Scientist: The site on this Bacillales acyl carrier protein mixes exposed hydrophobic side chains with acidic ones. A binder has to cover the greasy patches without burying carboxylates unpaired. Ours is a nanobody, numbered sequentially along the chain rather than by an antibody scheme.

The target is: MDISQAVRLLLSNQGCGLLPVEEIQDGSLLYEIGFDSLRYMELVVLLEEQFAFEFQDDQLEISEATSVSDIIKTVQGSVQA

The starting binder is: QVQLVESGGGLVQAGDSLRLSCAASGRTDDTYFMAWFRQAPGKEREFVAAIRLKGDKVYYADSVRGRFTISKDNAKNTVNLRMNSLKSEDTAIYYCAAVVRIREKDDSGQPRDYYWGQGTQVTVSS

Predicted starting complex, target first:
């Protein structure tokens, strides 16, 4: 399972999100698919556990512009570093 | 279910310290992490700090890193937030939150993973 699909699964109702995985698009903003800051913190913890890395402090807050693609890129960059 | 009760808020002057506590009760044995959030009037609720209940991992928002310390007392099922060097910008209602890891199989549609306290007011005057 590639990183992108694994991240989308965690963002879905199979993970900590509200929507089925097939409704999670890379261009979707996290707030559009139902994330608030507490749900985002759960996502952070799940990603750190699954991919064995640590988010930086400035990545712990969700913004209006945070997208699914941003999360995927963050995880991809951390695993390859 | 999990009930969360915050305490320790108050009115202080800039530069002072406060210690907030969050007591968790009910079915807490599957609680995954606990967190503090805050909300100033007219603003959205924002993340402050979090702690995993297993292990030593703590998380801080940039705005409070170095000034606030989150800790846990597993024997009392409490999480504490020590706030040093308080600024007027820290004025807010502080909410304790808990996330329970285990999902219900039937997925009852409730926000089953998330619990919030009622909040405690912190006011920092200059």
């Amino acid at each position: 399972m590639d990183i992108s699909q694994a991240v989308r699964l965690l963002l879905s109702n199979q993970g900590c999100g509200l929507l089925p995985v097939e409704e999670i698009q890379d261009g979707s903003l996290l707030y559009e698919i139902g994330f608030d800051s507490l749900r985002y913190m759960e996502l952070v913890v799940l990603l750190e556990e699954q991919f064995a890395f640590e988010f930086q402090d400035d990545q712990l807050e969700i913004s209006e512009a945070t997208s699914v693609s941003d999360i995927i890129k963050t995880v991809q960059g951390s695993v390859q570093a | 279910q999990v009930q969360l009760v915050e305490s320790g808020g108050g009115l202080v002057q800039a530069g002072d310290s406060l210690r907030l506590s969050c007591a968790a009760s009910g079915r807490t044995d599957d609680t995954y992490f606990m967190a503090w959030f805050r909300q100033a009037p007219g603003k959205e609720r924002e993340f402050v700090a979090a702690i995993r209940l297993k292990g030593d991992k703590v998380y801080y928002a940039d705005s409070v890193r170095g000034r606030f310390t989150i800790s846990k007392d597993n024997a009392k099922n409490t999480v504490n937030l020590r706030m040093n060097s308080l600024k007027s910008e820290d004025t807010a209602i502080y909410y304790c939150a808990a996330v329970v890891r285990i999902r219900e199989k039937d997925d009852s549609g409730q926000p089953r993973d998330y619990y919030w306290g009622q909040g405690t007011q912190v006011t920092v005057s200059s």

Colleague: Every structure and outcome here is computed, and none is measured. Each trial mutates the best binder so far, the template, and is compared with it.

Scientist: Will the target be bound less tightly after Y32F, V99A and Y114F?

Colleague: Yes, far less tightly, by prediction, and no reliable complex emerges. The mutations remove the hydroxyls of Tyr32 in CDR1 and Tyr114 in CDR3, residues that hydrogen-bond to target Glu49 and Glu42 respectively. They also trim CDR3's Val99, which rests on target Leu38. Any of these losses could matter.

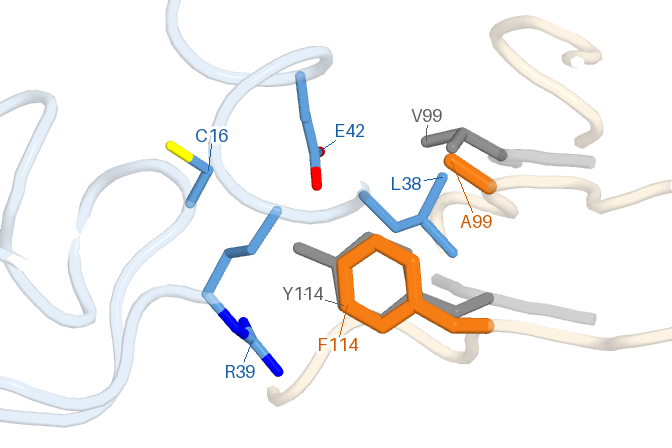
Y114F and V99A near target Cys16, Leu38, Arg39 and Glu42, with old side chains gray, new ones orange and target residues blue. Each close-up shows one of several predicted models, with close polar atoms joined by dashes; only those that persist from model to model count as bonds in the text.

Scientist: Judge the F33L, V99T, G109E variant: does binding drop?

Colleague: No, predicted binding climbs, and this becomes the template. In CDR1, Leu33 keeps the phenylalanine's contacts with target Met41 and Val45 but leaves Leu38 and Glu42. Thr99 packs as valine did while offering a hydroxyl, and CDR3's Glu109 only grazes target Asn13. More polar surroundings may suit Glu42, though no mutation is isolated.

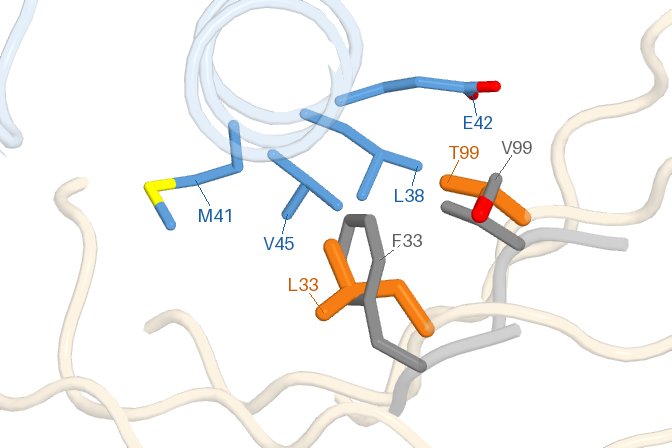
F33L and V99T beside target Leu38, Met41, Glu42 and Val45.

Scientist: Is it true that Y32H with R112Y binds more poorly than the template?

Colleague: No, it is predicted to bind more strongly, and both mutations carry forward. His32 keeps the hydrogen bond to target Glu49 and adds another to Glu42. In CDR3, Tyr112 trades arginine's bond to the target's Gly15 backbone for packing against Glu42 and Leu46. Either could explain the gain.

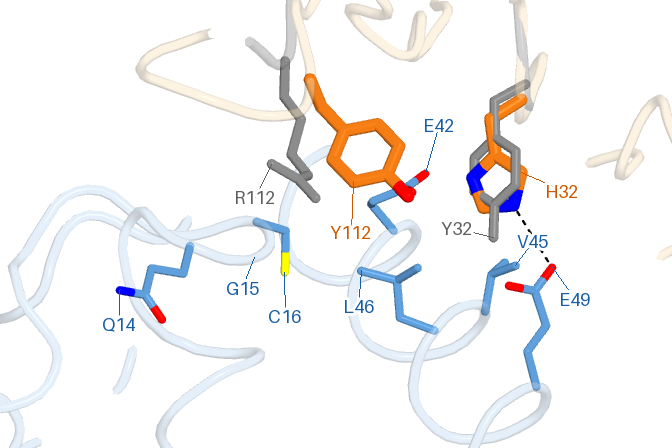
Y32H and R112Y with target Gly15, Glu42, Val45, Leu46 and Glu49.

Scientist: How does binding shift, if at all, with Y59P, Y114F and Y115F?

Colleague: It shifts sharply downward in the prediction. Tyr59 in CDR2 lies across target Met41, Val45, Glu48 and Leu60 and hydrogen-bonds to Glu48, whereas proline reaches only Leu60. Phe114 still packs but loses the bond to the target's Cys16 backbone. Binder position 115 stays peripheral.

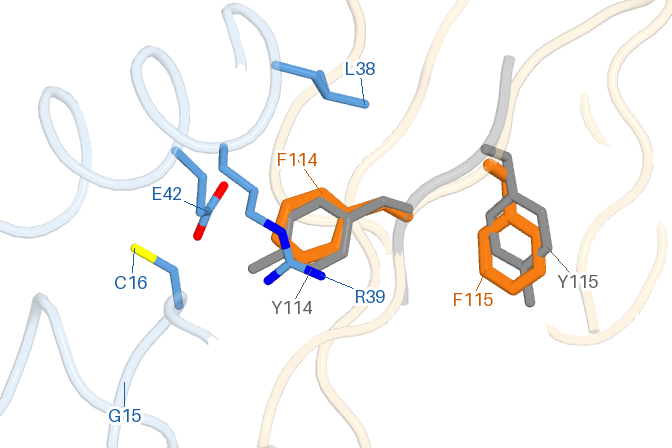
Y114F and Y115F near target Cys16, Leu38, Arg39 and Glu42.

Scientist: How does the A97L, Q110Y, Y114R variant compare in affinity?

Colleague: Its predicted affinity falls far short of the template's. Arg114 pairs with target Glu42, but gives up Leu38 and the Cys16 bond and sits near positively charged Arg39. Also in CDR3, Leu97 meets target Leu38 as alanine did, and Tyr110 reaches Gly15 and Leu46, apparently without compensating.

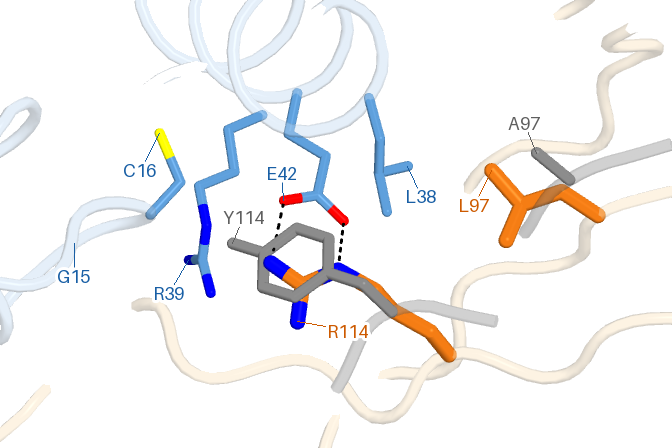
Y114R and A97L near target Cys16, Leu38, Arg39 and Glu42.

Scientist: If the H32N, L33P, Y59R variant were made, would it lose grip?

Colleague: Yes, its modelled grip loosens greatly, with no dependable pose. All three original residues touch target Val45, so its cover may be disrupted. Proline could also distort CDR1.

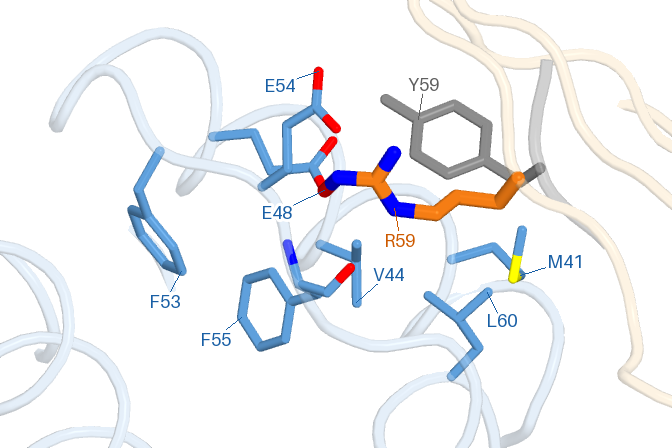
Y59R among target Met41, Val44, Glu48, Phe55 and Leu60.

Scientist: Will the target be bound less tightly after Y114A alone?

Colleague: Yes, less tightly, according to the prediction. Alanine only brushes target Leu38, losing tyrosine's packing on Leu38 and Arg39 and its bond to the Cys16 backbone. This isolates a contribution from Tyr114, without separating ring from hydroxyl.

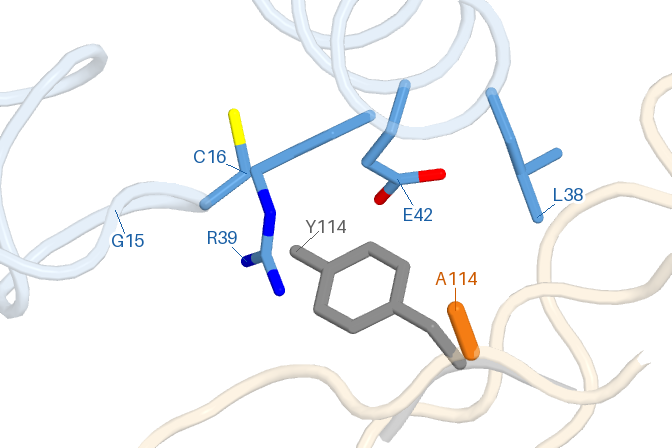
Y114A facing target Cys16, Leu38, Arg39 and Glu42.

Scientist: Judge Y59G, A98M and Y112S together: does binding drop?

Colleague: Yes, predicted binding drops steeply, and the placement becomes uncertain. The mutations remove the rings over target Met41 and Leu46, and enlarge a CDR3 residue that hardly meets the target. Lost packing is a plausible cause.

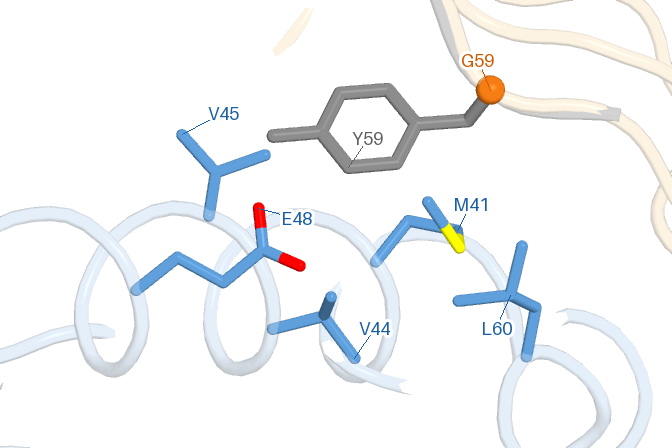
Y59G, laid onto the earlier design's pose, with target Met41, Val45, Glu48 and Leu60.

Scientist: Is it true that K57V with T99N binds more poorly?

Colleague: Yes, much more poorly, as modelled. Lys57 in CDR2 forms salt bridges with target Glu48 and Glu54, while valine makes no lasting contact. Asn99 keeps threonine's contacts, including a hydrogen bond to target Glu42. That points toward the lost charge, although asparagine is not cleared.

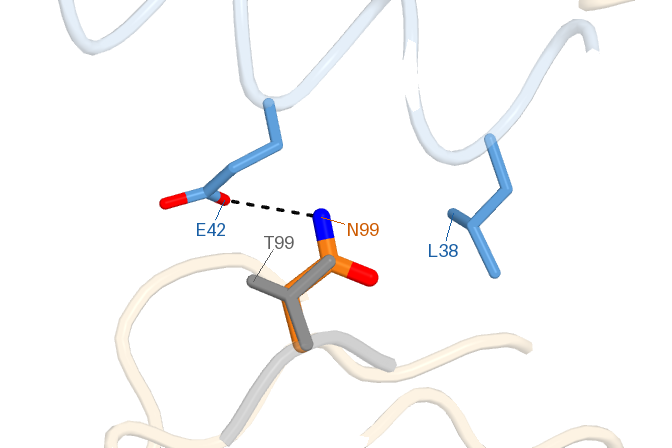
T99N beside target Leu38 and Glu42.

Scientist: How does binding shift with T99N and Y114K?

Colleague: The prediction shifts far downward. Asn99 now leaves target Glu42 for the Leu38 backbone. Lys114 pairs with target Asp36, but loses the Cys16 bond and lies near like-charged Arg39. The binder's His32 and Leu33 also come off target Val45, suggesting a wider disturbance.

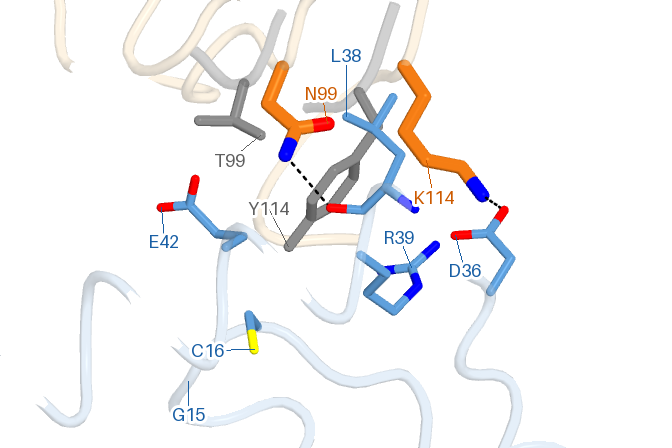
Y114K and T99N near target Cys16, Asp36, Leu38, Arg39 and Glu42.

Scientist: How does L33F with T99S compare in affinity?

Colleague: It closely matches the template in predicted affinity, and is not carried forward. Phe33 regains target Leu38 and Glu42, while Ser99 keeps its hydrogen bond to Glu42 but stops packing. The larger residue may make up for the smaller one.

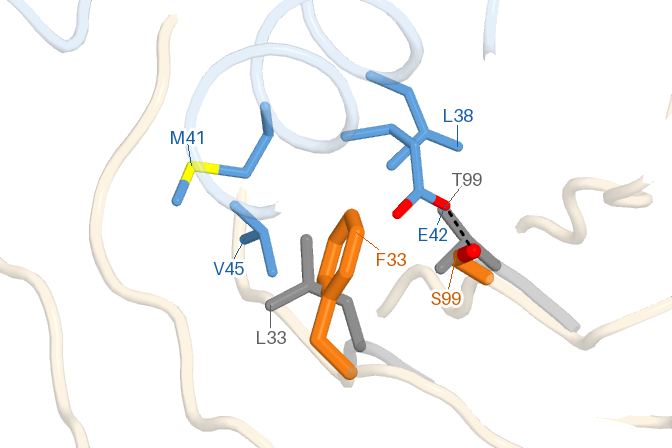
L33F and T99S with target Leu38, Met41, Glu42 and Val45.

Scientist: Would the H32K, E109N, P111D variant lose grip?

Colleague: Yes, its grip is expected to loosen. Lys32 forms a salt bridge with target Glu42 but abandons Val45 and Glu49. In CDR3, Asp111 loses proline's packing on target Gln14 and Gly15, and Asn109 stays marginal. The new charge pair seemingly does not repay those losses.

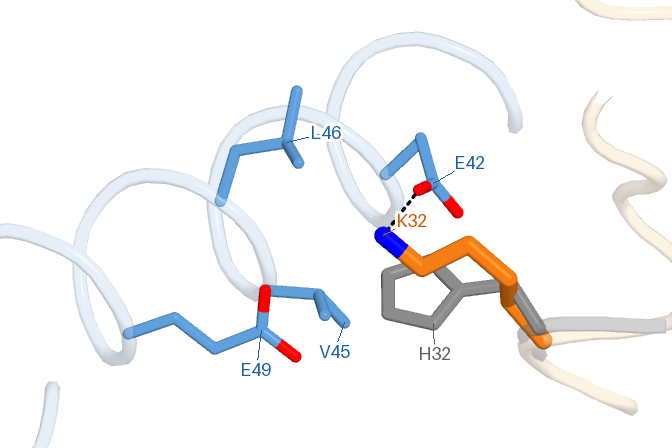
H32K near target Glu42, Val45, Leu46 and Glu49.

Scientist: Will the target be bound less tightly after R52K?

Colleague: No, the prediction is tighter binding, and this becomes the template. Like arginine, Lys52 in CDR2 packs on target Val45 and pairs with Glu49. The gain belongs to this mutation, but the contacts do not explain it.

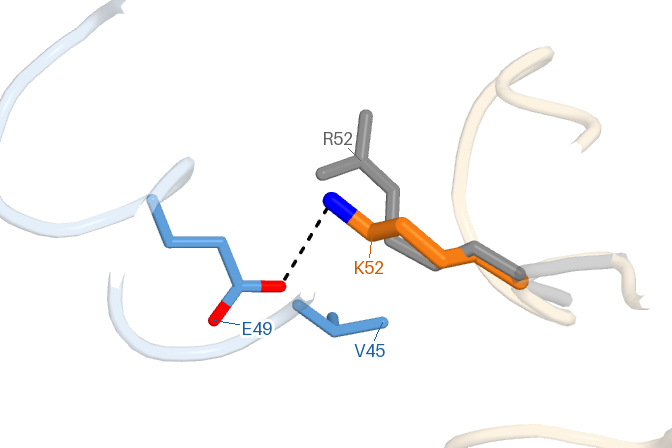
R52K beside target Val45 and Glu49.

Scientist: Judge the Y59R, T99K, Y114N variant: does binding drop?

Colleague: Yes, computed binding drops heavily. Arg59 pairs with target Glu48 but leaves Met41 and Val45. Lys99 pairs with target Glu42 but approaches Arg39, and Asn114 bonds to Asp36 instead of Cys16. Salt bridges appear a poor exchange for aromatic packing here.

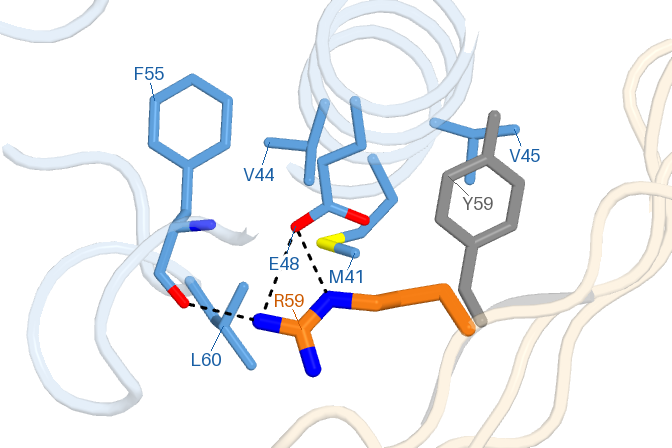
Y59R, with the old binder laid onto the new pose, near target Met41, Val45, Glu48, Phe55 and Leu60.

Scientist: Is it true that the I102D, D113E, Y114D variant binds more poorly?

Colleague: Yes, predicted binding is poorer. Asp114 pairs with target Arg39, but sits near like-charged Asp36 and loses the Cys16 bond. Elsewhere in CDR3, Asp102 makes no stable contact and Glu113 just skims target Arg39. With opposite charges flanking binder position 114, either sign may meet repulsion.

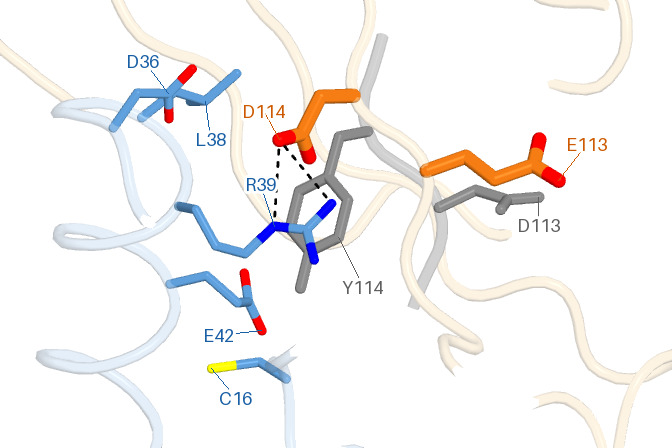
Y114D and D113E near target Cys16, Asp36, Leu38, Arg39 and Glu42.

Scientist: How does binding shift with K52D, K57I and T99R?

Colleague: It shifts far downward in the model, which finds no trustworthy pose. The lysines that pair with target Glu49 and Glu54 are gone, one replaced by an acid that could repel. Arginine may also crowd the space by target Leu38.

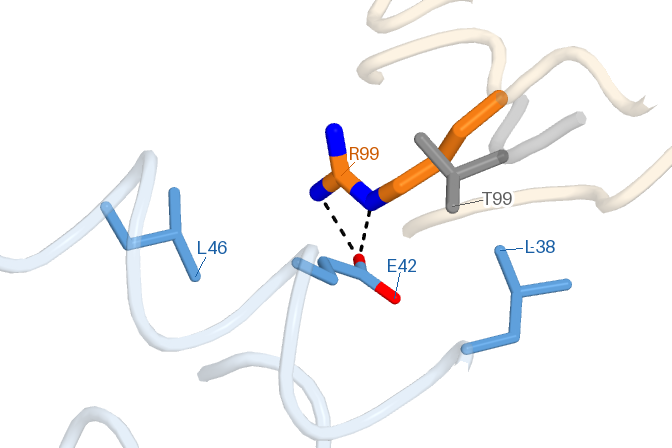
T99R near target Leu38, Glu42 and Leu46.

Scientist: How does Y112H compare in affinity?

Colleague: It falls short of the template in predicted affinity. His112 keeps target Glu42, touches Gly15 and Cys16 and bonds to the Gly15 backbone, but leaves Leu46. Arg112 also made that bond without reaching Leu46, so covering the leucine seems more valuable.

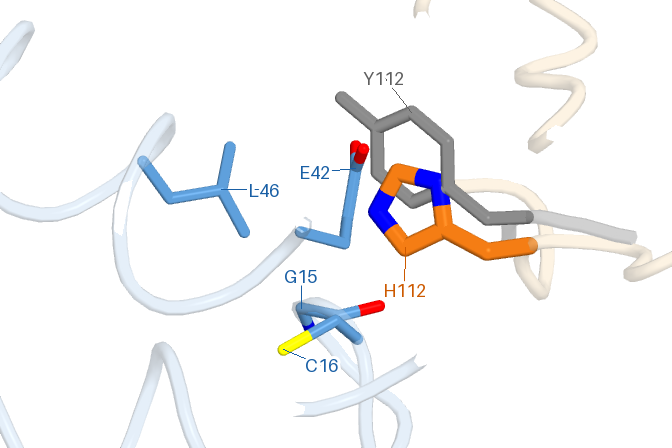
Y112H with target Gly15, Cys16, Glu42 and Leu46.

Scientist: Would the K52R, Y59Q, Y115F variant lose grip?

Colleague: Yes, its predicted grip loosens greatly. Gln59 keeps the hydrogen bond to target Glu48 but none of tyrosine's packing. Arg52 adds a salt bridge to that glutamate, and Phe115 stays peripheral. Reversing R52K should cost something already, and the missing ring probably deepens the loss.

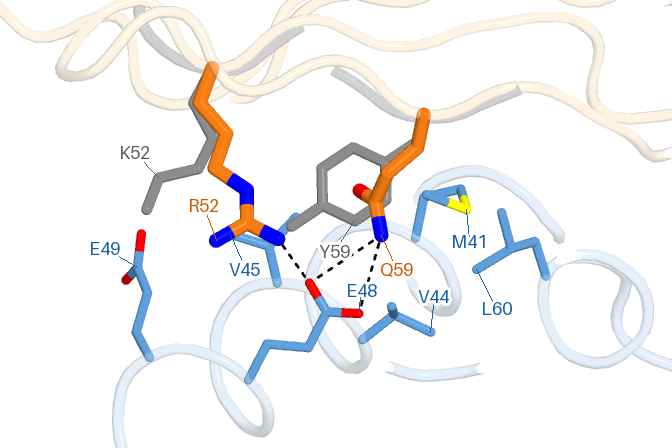
Y59Q and K52R near target Met41, Val45, Glu48, Glu49 and Leu60.

Scientist: Which design is best overall?

Colleague: The one carrying Y32H, F33L, R52K, V99T, G109E and R112Y. It is predicted to bind far better than the start, with a confidently modelled interface.

Its sequence is: QVQLVESGGGLVQAGDSLRLSCAASGRTDDTHLMAWFRQAPGKEREFVAAIKLKGDKVYYADSVRGRFTISKDNAKNTVNLRMNSLKSEDTAIYYCAATVRIREKDDSEQPYDYYWGQGTQVTVSS

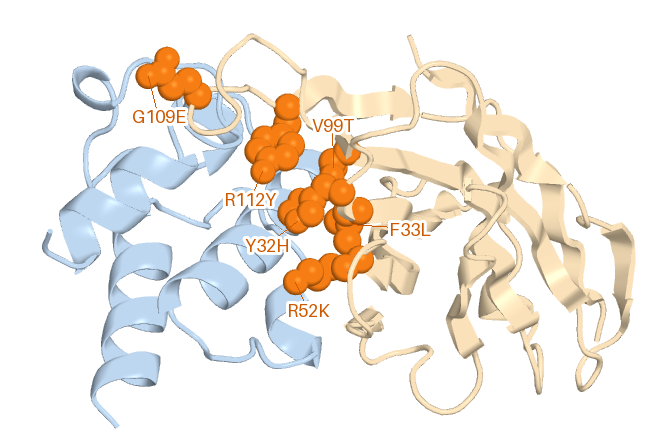
The whole final complex, with the target pale blue, the binder pale orange and side chains that differ from the start as orange spheres.

Scientist: What does this target want from a binder?

Colleague: The predictions favor neutral side chains that combine packing with hydrogen bonding at the center, and positive charges at the acidic edge. Single mutations support Tyr114 over alanine against target Leu38, Arg39 and Cys16, Tyr112 over histidine against Leu46, and Lys52 over arginine beside Glu49.

Combined mutations give less direct support to Tyr59 across target Met41, Val45 and Leu60, His32 between Glu42 and Glu49, and Lys57 by Glu54. Binder position 33 appears to want a hydrophobic residue and position 99 a small one, with leucine and threonine performing like phenylalanine and serine. Framework Phe37, Phe47 and Trp116 cover target Leu38, Met41 and Leu60 between them, and Arg65 pairs with target Asp57, but none is varied.

The predictions argue against replacing the binder's central tyrosines, putting long positive side chains at 99, or removing the CDR2 lysines' charge. A new salt bridge is no reason to give up good packing.